# Fitting a nanobody to an archaeal nitroreductase domain

The starting design is a nanobody of 113 residues, and the model cannot place it on its target with any certainty. That target is a nitroreductase domain-containing protein from a Nitrososphaerota archaeon, or possibly one domain of it. All structures and outcomes here are model predictions, untested by experiment.

Target sequence: MELFEALRKRRAVRDFTEQAIPDDILMKLAYAARRAPTGGNTPYRRILVVNDRKRIRLIKQVSPGILGQPTALIVIFTDLEVTRELGKLGNVCATIDAGAAAENVALAATDLHLGACFTKSYSETGVKEILNIPDGYRTEVMLQLGYPRKDQPRSMRPREGADATYHNRFSRS

Starting nanobody: QVQLQESGGGLVQAGGSLRLSCAASGNTSNIRVMGWYRQAPGKEREFVAAILRKGVKIYADSVKGRFTISRDNAKNTVYLQMNSLKPEDTAVYYCASLLEDYWGQGTQVTVSS

This is the structural model for those sequences.
């Protein structure tokens, strides 16, 4: 798929079939996440792929942001010992970089005919305990993944005036 | 390597209360999620409640507001306080370690109308 076609087609998908995503496809999505930038090329980003049905069910129970039945999750989290060594910008860079990694996954999922949705509405404590993520790590974002259920209308956004673009300086007109 | 022992079941009238206990013994260091399932006669086993090691609690919609799960980490014991019991709560209640698939033998709860 061409890049700008993927940008046009990418949307939040929250309703999935029961079809499992093959492991090799999940690893392609993890690869897309790893290709996102990091501040100073520093290894603070961690990527956890979850396709175990028991863990997904439990995570859904602690995650108000999961309304459908995803068949996989990708959790992007940050090693806080590493970001502490980077000084005061470490946390900001790690969070921005996690967003870039998540968007790479969403675009790769679109190309592979998968649905993806960003999820931040979850219990961090609950997700970390279910996934055995220690206290020295911070979850940044979780992606819901699956094959989109057929017959769902595409999400409609306001097309005009929703996001303003300014040139050279901010203006209110 | 883990044994789960339920206690506290019995017969109670509708509107009454019971407190179930589940004591875990053996190699319990890897248990992250403890909870309760129930099975009525002729029905599939259904999720009731779970508690994570750090105290995050999960409830089925059918029991929210009536049941309270808690744990005593020093005793490796999980409790289910069941209030405002209804005849439809009648079932065998099983304690489980949800991620490791250890199960107790079950305890009968019977709610009469």
């Amino acid at each position: 798929m061409e890049l700008f076609e993927a940008l046009r087609k990418r949307r939040a998908v929250r309703d999935f079939t029961e079809q499992a995503i093959p492991d090799d496809i999940l690893m392609k999505l993890a690869y897309a996440a790893r290709r996102a930038p990091t501040g100073g090329n520093t290894p603070y980003r961690r990527i956890l792929v979850v396709n175990d049905r028991k863990r997904i069910r439990l995570i859904k129970q602690v995650s108000p942001g999961i309304l459908g039945q995803p068949t996989a999750l990708i959790v992007i989290f940050t090693d806080l010992e590493v970001t502490r060594e980077l000084g005061k910008l470490g946390n900001v860079c790690a969070t921005i970089d996690a967003g870039a990694a998540a968007e790479n996954v969403a675009l790769a999922a679109t190309d592979l005919h998968l649905g993806a949705c960003f999820t931040k509405s979850y219990s961090e404590t609950g997700v970390k305990e279910i996934l055995n993520i220690p206290d020295g790590y911070r979850t940044e974002v979780m992606l819901q993944l699956g094959y989109p259920r057929k017959d769902q209308p595409r999400s409609m956004r306001p097309r005009e005036g929703a996001d303003a673009t300014y040139h050279n300086r901010f203006s209110r007109s | 390597q883990v044994q789960l022992q339920e206690s506290g079941g019995g017969l109670v009238q509708a509107g009454g209360s019971l407190r179930l206990s589940c004591a875990a013994s053996g190699n319990t260091s890897n248990i992250r999620v403890m909870g309760w399932y129930r099975q009525a006669p002729g029905k599939e086993r259904e999720f009731v409640a779970a508690i994570l090691r750090k105290g995050v609690k999960i409830y089925a919609d059918s029991v929210k507001g009536r049941f309270t799960i808690s744990r005593d980490n020093a005793k490796n014991t999980v409790y289910l306080q069941m209030n405002s019991l209804k005849p439809e709560d009648t079932a065998v209640y099983y304690c489980a370690s949800l991620l490791e698939d250890y199960w107790g033998q079950g305890t009968q709860v019977t709610v009469s109308s």

Residues are numbered sequentially along each chain, without an antibody numbering scheme. Each mutant is made from, and compared with, the baseline: the best design so far.

## 1. D101Y

What happens when an acidic residue in CDR3 becomes aromatic? D101Y is predicted to bind worse. It trades a negative charge for a bulky ring, but neither design has a reliable pose, so contacts cannot explain the decline.

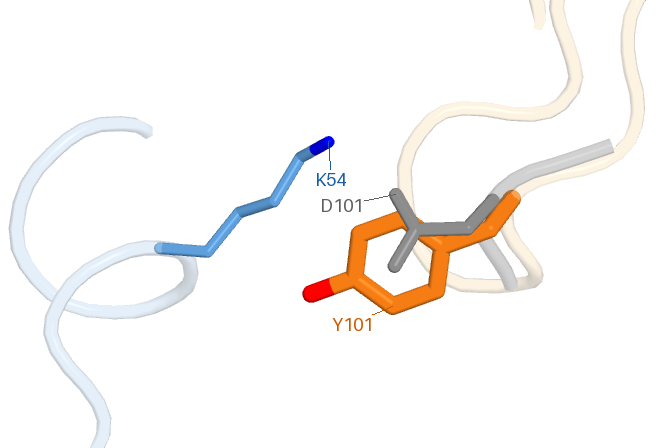
D101Y near target K54, with the old side chain in gray, the new one in orange and target residues in blue. Each close-up shows one of several predicted models, with close polar atoms joined by dashes; the text follows the consensus of the predictions, so the two can differ.

## 2. R53G+Y59W+L99Y

How does the nanobody take R53G+Y59W in CDR2 together with L99Y in CDR3? Predicted binding is worse. An arginine side chain disappears and two residues grow, yet the placement remains uncertain and no single replacement can be blamed.

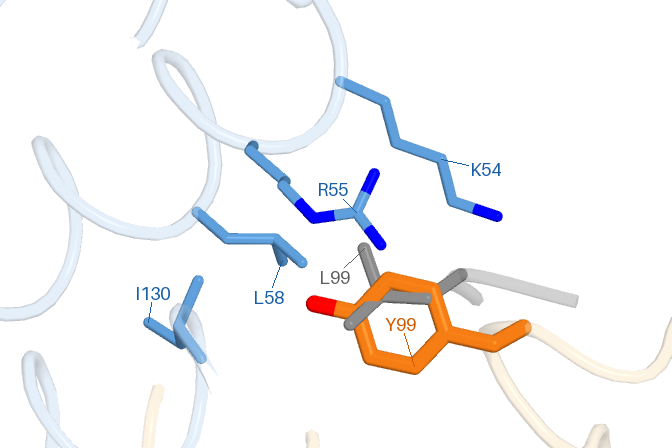
L99Y with target K54, R55, L58 and I130.

## 3. I58A

What does trimming a CDR2 side chain do? I58A is predicted to bind better and becomes the baseline. A credible pose now appears, with the alanine against target Q61. Perhaps branched isoleucine makes it harder to settle beside that target helix.

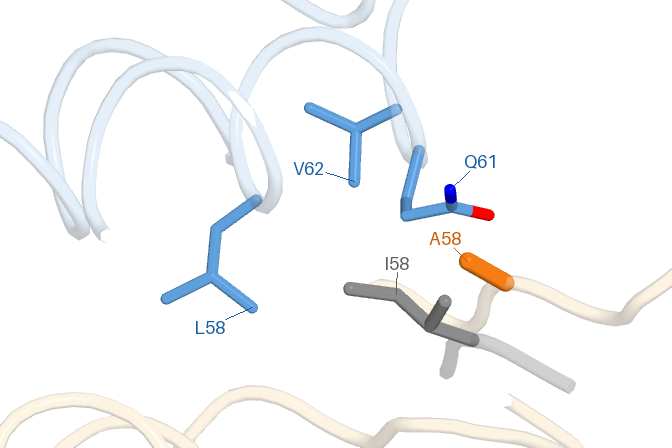
I58A with target L58, Q61 and V62.

## 4. R32Y+L52I+D101G

What follows from R32Y+L52I+D101G, one replacement in each CDR? The model expects far worse binding and no longer finds a dependable pose. In the baseline, binder R32 lies near the similarly charged target R55, binder L52 rests on target G126, E129 and I130, and binder D101 forms a salt bridge with target K54. Losing that bridge or reshaping the leucine may outweigh any relief from repulsion.

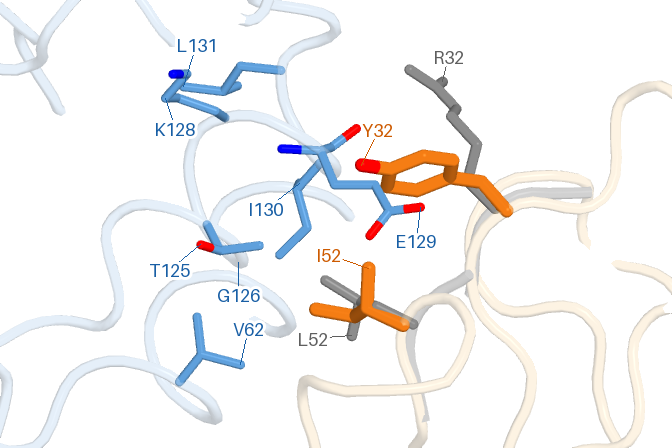
L52I and R32Y laid onto the baseline's pose, with target residues including V62, G126, E129 and I130.

## 5. L99Q

Does CDR3 position 99 suit a polar amide? L99Q is predicted to bind far worse. The leucine nestles against target R55 and L58, whereas the glutamine mutant has no settled placement. An amide needs hydrogen-bond partners, which this largely hydrophobic contact probably cannot supply.

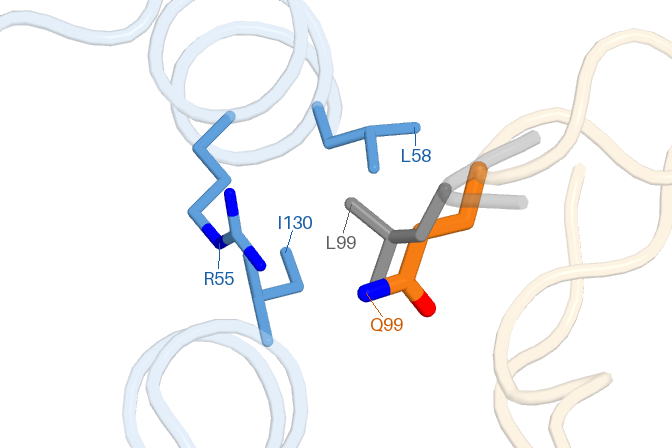
L99Q with target R55, L58 and I130.

## 6. R32N+L52F

What about R32N in CDR1 paired with L52F in CDR2? Predicted binding improves, and both carry forward. Phenylalanine keeps the leucine's contacts with target G126, E129 and I130 and also reaches target L58 and V62, spanning two helices. Asparagine removes the positive charge near target R55 and only grazes target E129.

Binder L99 trades target R55 for I130, while the backbones of binder R53 and K54 lose their hydrogen bonds to target E129. The ring's wider hydrophobic coverage is a plausible benefit, although neither replacement is tested alone.

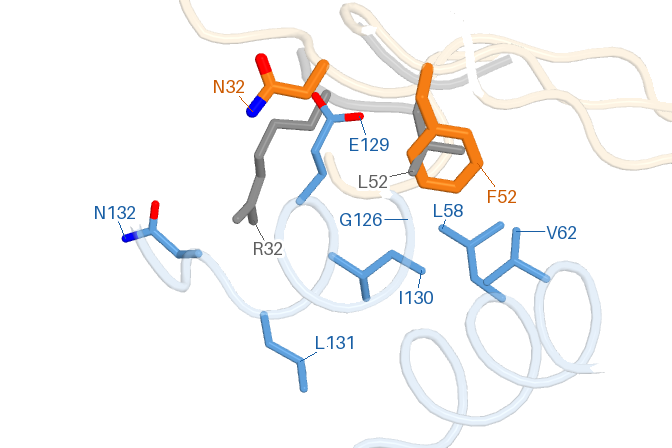
L52F and R32N with target residues including L58, V62, G126, E129 and I130.

## 7. F52H+K54N+L99W

How do F52H+K54N in CDR2 and L99W in CDR3 fare together? The prediction is far worse binding, with no trustworthy pose. Histidine makes the ring between the helices more polar. Asparagine cannot reproduce binder K54's salt bridge to target D135, and tryptophan adds bulk where leucine meets target L58 and I130. Any of these could be responsible.

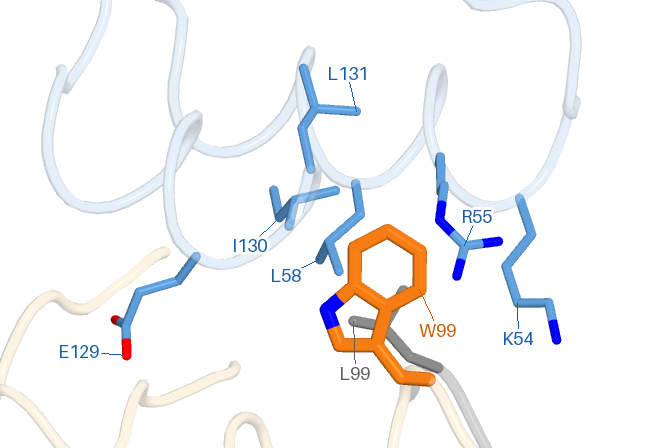
L99W laid onto the baseline's pose, with target residues including K54, R55, L58 and I130.

## 8. L98V

What comes of shortening a leucine in CDR3? L98V is predicted to bind better, so it joins the baseline. Leucine presses against target L58, while valine only brushes target K54 and L58.

The gains appear elsewhere: binder N32 hydrogen-bonds to the backbone of target E129, and the backbones of binder R53 and K54 regain their bonds to that residue. Binder L99 loses its backbone bond to target K54. The smaller side chain may let the other loops seat more favorably.

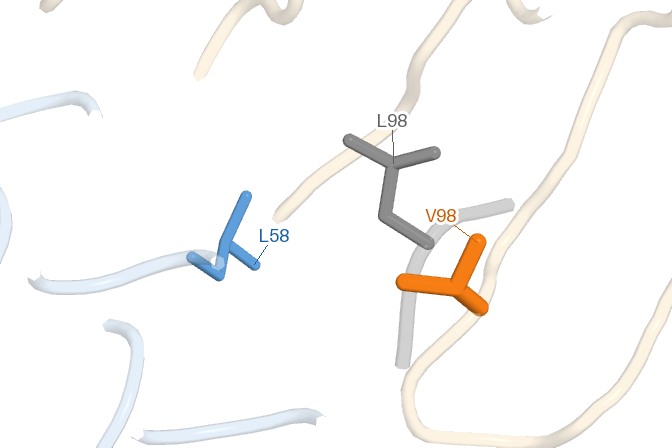
L98V beside target L58.

## 9. V56W

How does a large aromatic residue do at CDR2 position 56? With V56W, computed binding is far worse and the pose becomes uncertain. Valine lies against target T125 and G126. Because glycine has no side chain, the binder comes close to the helix backbone here, probably leaving too little room for tryptophan.

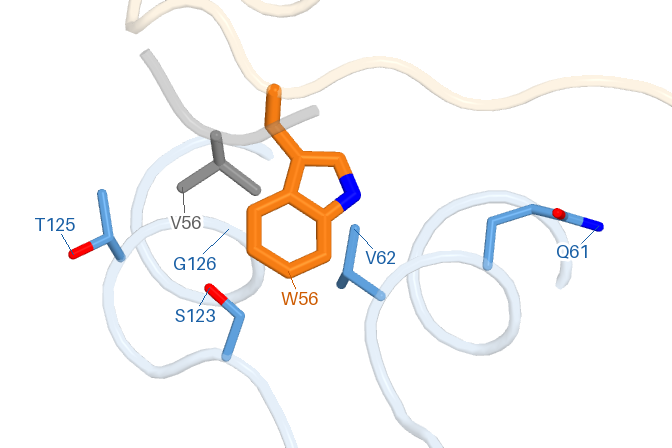
V56W with target Q61, V62, S123, T125 and G126.

## 10. F52L+L99S

What is the effect of F52L in CDR2 plus L99S in CDR3? This mutant is predicted to bind far worse and cannot be placed reliably. Baseline F52 covers target V62, G126, E129 and I130, and L99 lies against target K54, R55, L58 and I130. Shrinking both likely removes too much hydrophobic surface, though their shares are unknown.

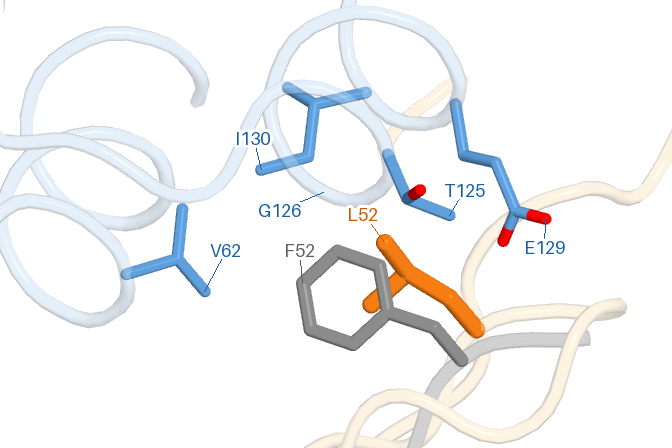
F52L with target V62, T125, G126, E129 and I130.

## 11. A58I

Does isoleucine behave differently at CDR2 position 58 now that other residues have changed? A58I is predicted to bind worse. It keeps alanine's contact with target Q61 and adds V62, and binder V98 closes on target L58. However, framework residue F47 loses target Q61, and binder V56 loses target G126. The extra bulk seems to gain local contact by displacing its neighbors.

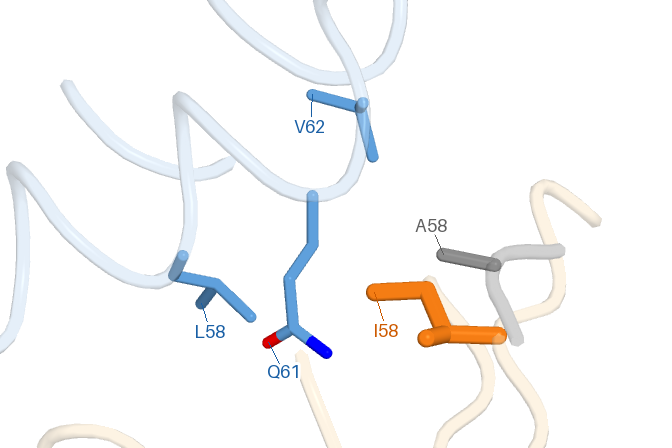
A58I with target L58, Q61 and V62.

## 12. L99F

Can one hydrophobic residue stand in for another in CDR3? L99F comes out far worse in predicted binding. Phenylalanine touches the same target residues as leucine, namely K54, R55, L58 and I130, and binder F52 even gains target L58. These contacts do not explain the decline, though a flat ring may fit less well than a branched chain.

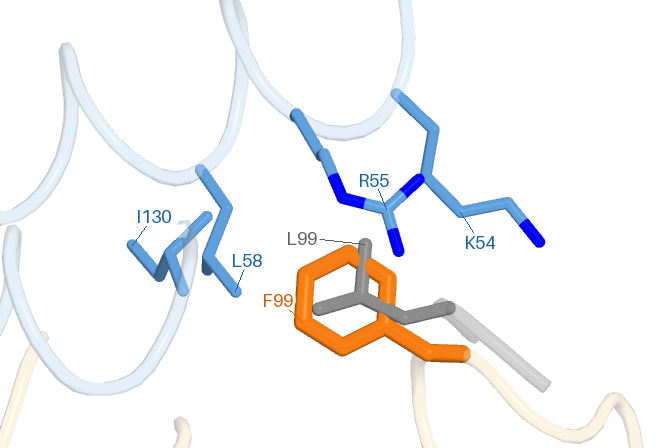
L99F with target K54, R55, L58 and I130.

## 13. Y59H

What changes with a smaller ring at CDR2 position 59? Y59H is predicted to bind about the same, and the baseline keeps tyrosine. Both residues only skim target Q61, while binder V98 makes firmer contact with target L58 in the mutant. Position 59 appears peripheral.

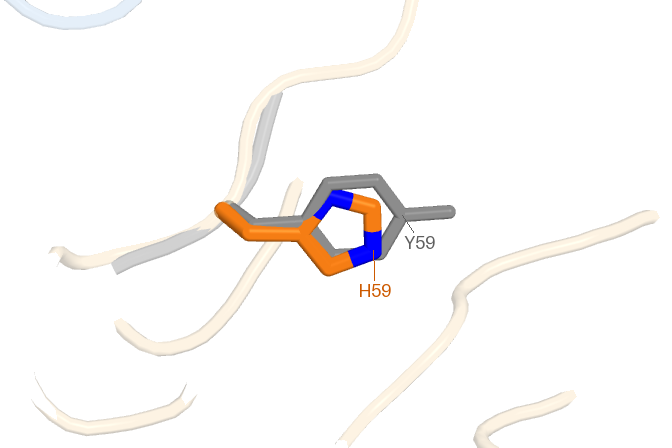
Y59H, with no target residue close enough to be drawn.

## 14. D101H

How does histidine compare with aspartate in CDR3? The model predicts far worse binding for D101H. Aspartate makes only slight contact with target K54, whereas histidine leans on it and forms a hydrogen bond. Binder F52 and V98 also gain target L58.

Meanwhile, binder N32 and R53 lose their hydrogen bonds to target E129, and binder L99 slips off target K54. That rearrangement, or the missing negative charge near a lysine, may cost more than the new contacts provide.

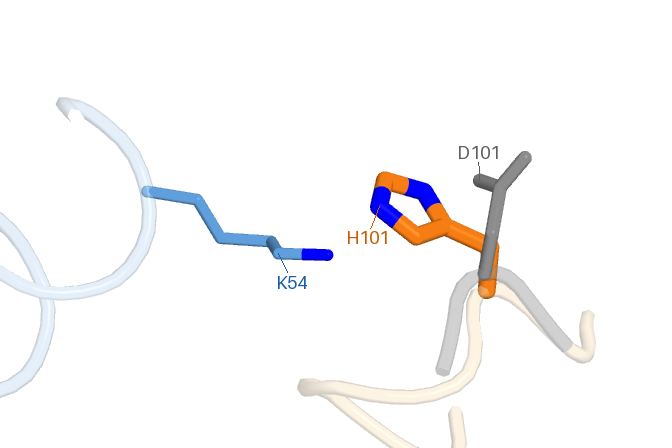
D101H beside target K54.

## 15. V33I+F52P+L99M

Where does V33I+F52P+L99M, spread across all three CDRs, lead? Binding is expected to be far worse, and no clear pose emerges. Isoleucine enlarges the valine that touches target L58, proline removes the ring covering target V62 and I130 while constraining the backbone, and methionine replaces a branched contact with a flexible one. Their effects cannot be separated.

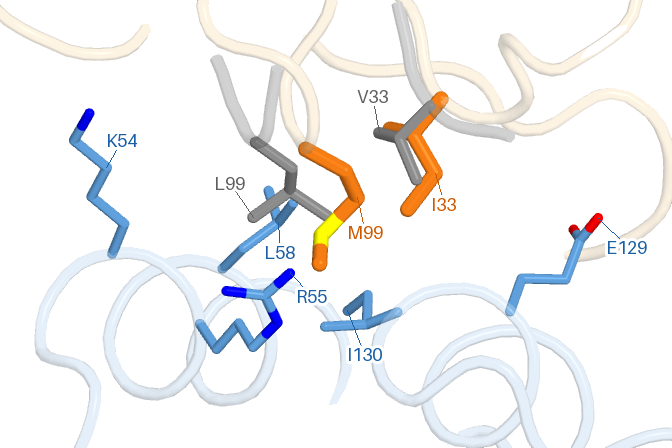
L99M and V33I laid onto the baseline's pose, with target K54, R55, L58, E129 and I130.

## 16. F52L+R53F

What if the CDR2 phenylalanine moves along by one position? F52L+R53F is predicted to bind far worse. Leucine holds target G126, E129 and I130 but misses V62, and binder L99 loses target I130. Binder F53 keeps the arginine's backbone hydrogen bond to target E129 without adding any packing. The relocated ring apparently cannot do the old one's job, although losing arginine's charge may also matter.

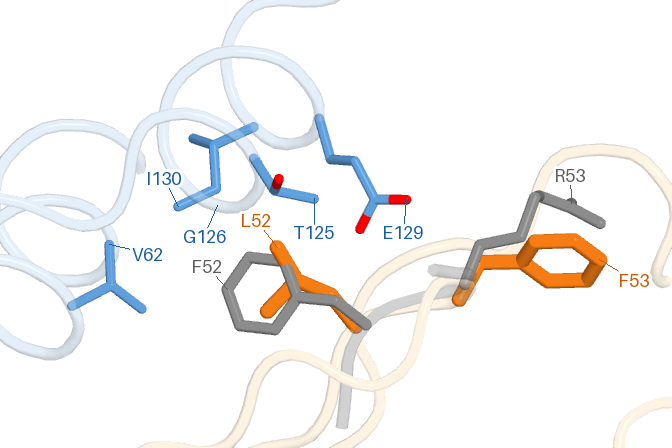
F52L and R53F with target V62, T125, G126, E129 and I130.

## 17. N32R+A58P+Y59H

What results from N32R in CDR1 with A58P+Y59H in CDR2? The mutant is predicted to bind better, and all three replacements enter the baseline. Arginine, like asparagine, hydrogen-bonds to the backbone of target E129, despite bringing positive charge back near target R55. Proline extends alanine's contact from target Q61 to V62, and histidine makes no lasting contact.

Binder F52 and V98 gain target L58, and binder V56 loses target G126. Binder L99 swaps its packing against target K54 for a backbone hydrogen bond. Since Y59H alone was neutral, the benefit probably involves position 32 or 58. Compact, rigid proline may help shape the loop.

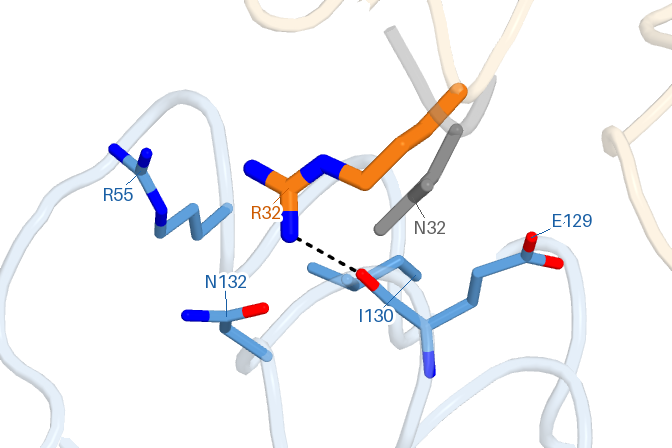
N32R with target R55, E129, I130 and N132.

## 18. K54R+P58S+D101E

How do K54R+P58S in CDR2 and D101E in CDR3 work out? Predicted binding is far worse, and the pose is no longer dependable. Binder K54 had lain along target T125 and E129 and paired with target D135, while binder D101 just reached target K54. Arginine and glutamate keep those charges but alter their geometry, and serine gives up proline's rigidity and nonpolar contact with target Q61 and V62. The cause remains unresolved.

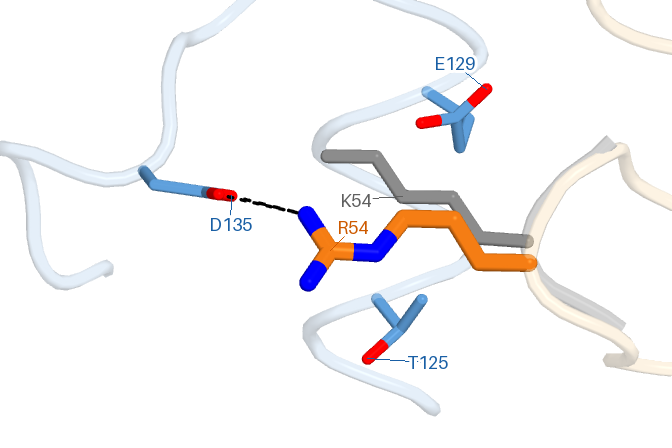
K54R with target T125, E129 and D135.

## The best design and its interface

Mutant 17 is the best overall. It differs from the start by L52F+I58P+Y59H+L98V, is predicted to bind far better, and has a confidently modelled interface.

Final nanobody: QVQLQESGGGLVQAGGSLRLSCAASGNTSNIRVMGWYRQAPGKEREFVAAIFRKGVKPHADSVKGRFTISRDNAKNTVYLQMNSLKPEDTAVYYCASVLEDYWGQGTQVTVSS

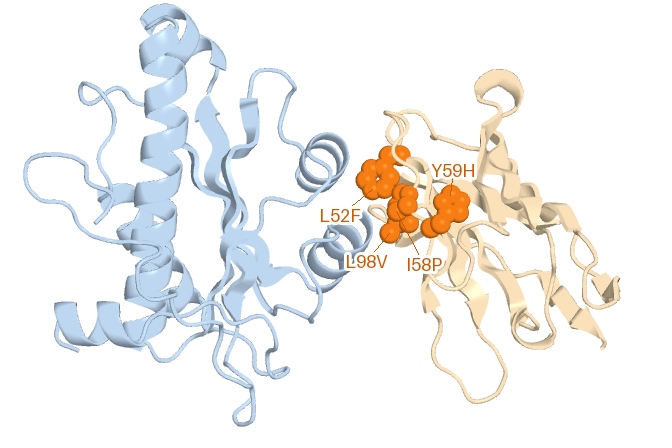
The final complex, with the target in pale blue, the binder in pale orange and side chains that differ from the start as orange spheres.

The predictions favor closely fitted hydrophobic side chains on the helical patch formed by target L58, V62 and I130. Phenylalanine at binder position 52 spans it, and leucine at 99 covers its edge beside target R55. Compact residues complete the fit: valines at 33 and 98 against target L58, valine at 56 against target T125, and alanine or proline at 58 against target Q61, which framework F47 also touches.

Around this patch, the favored design uses binder K54 to pair with target D135 and binder R32 to hydrogen-bond to the backbone of target E129. It retains aspartate at 101, near target K54, while position 59 accepts tyrosine or histidine.

The predictions disfavor glutamine or phenylalanine at binder position 99, tryptophan at 56, isoleucine at 58, leucine at 98, and histidine or tyrosine at 101. Every combination that removed F52 also fared far worse. On this surface, they favor side chains that leave the neighboring loops well seated, even when a larger residue would touch more of the target.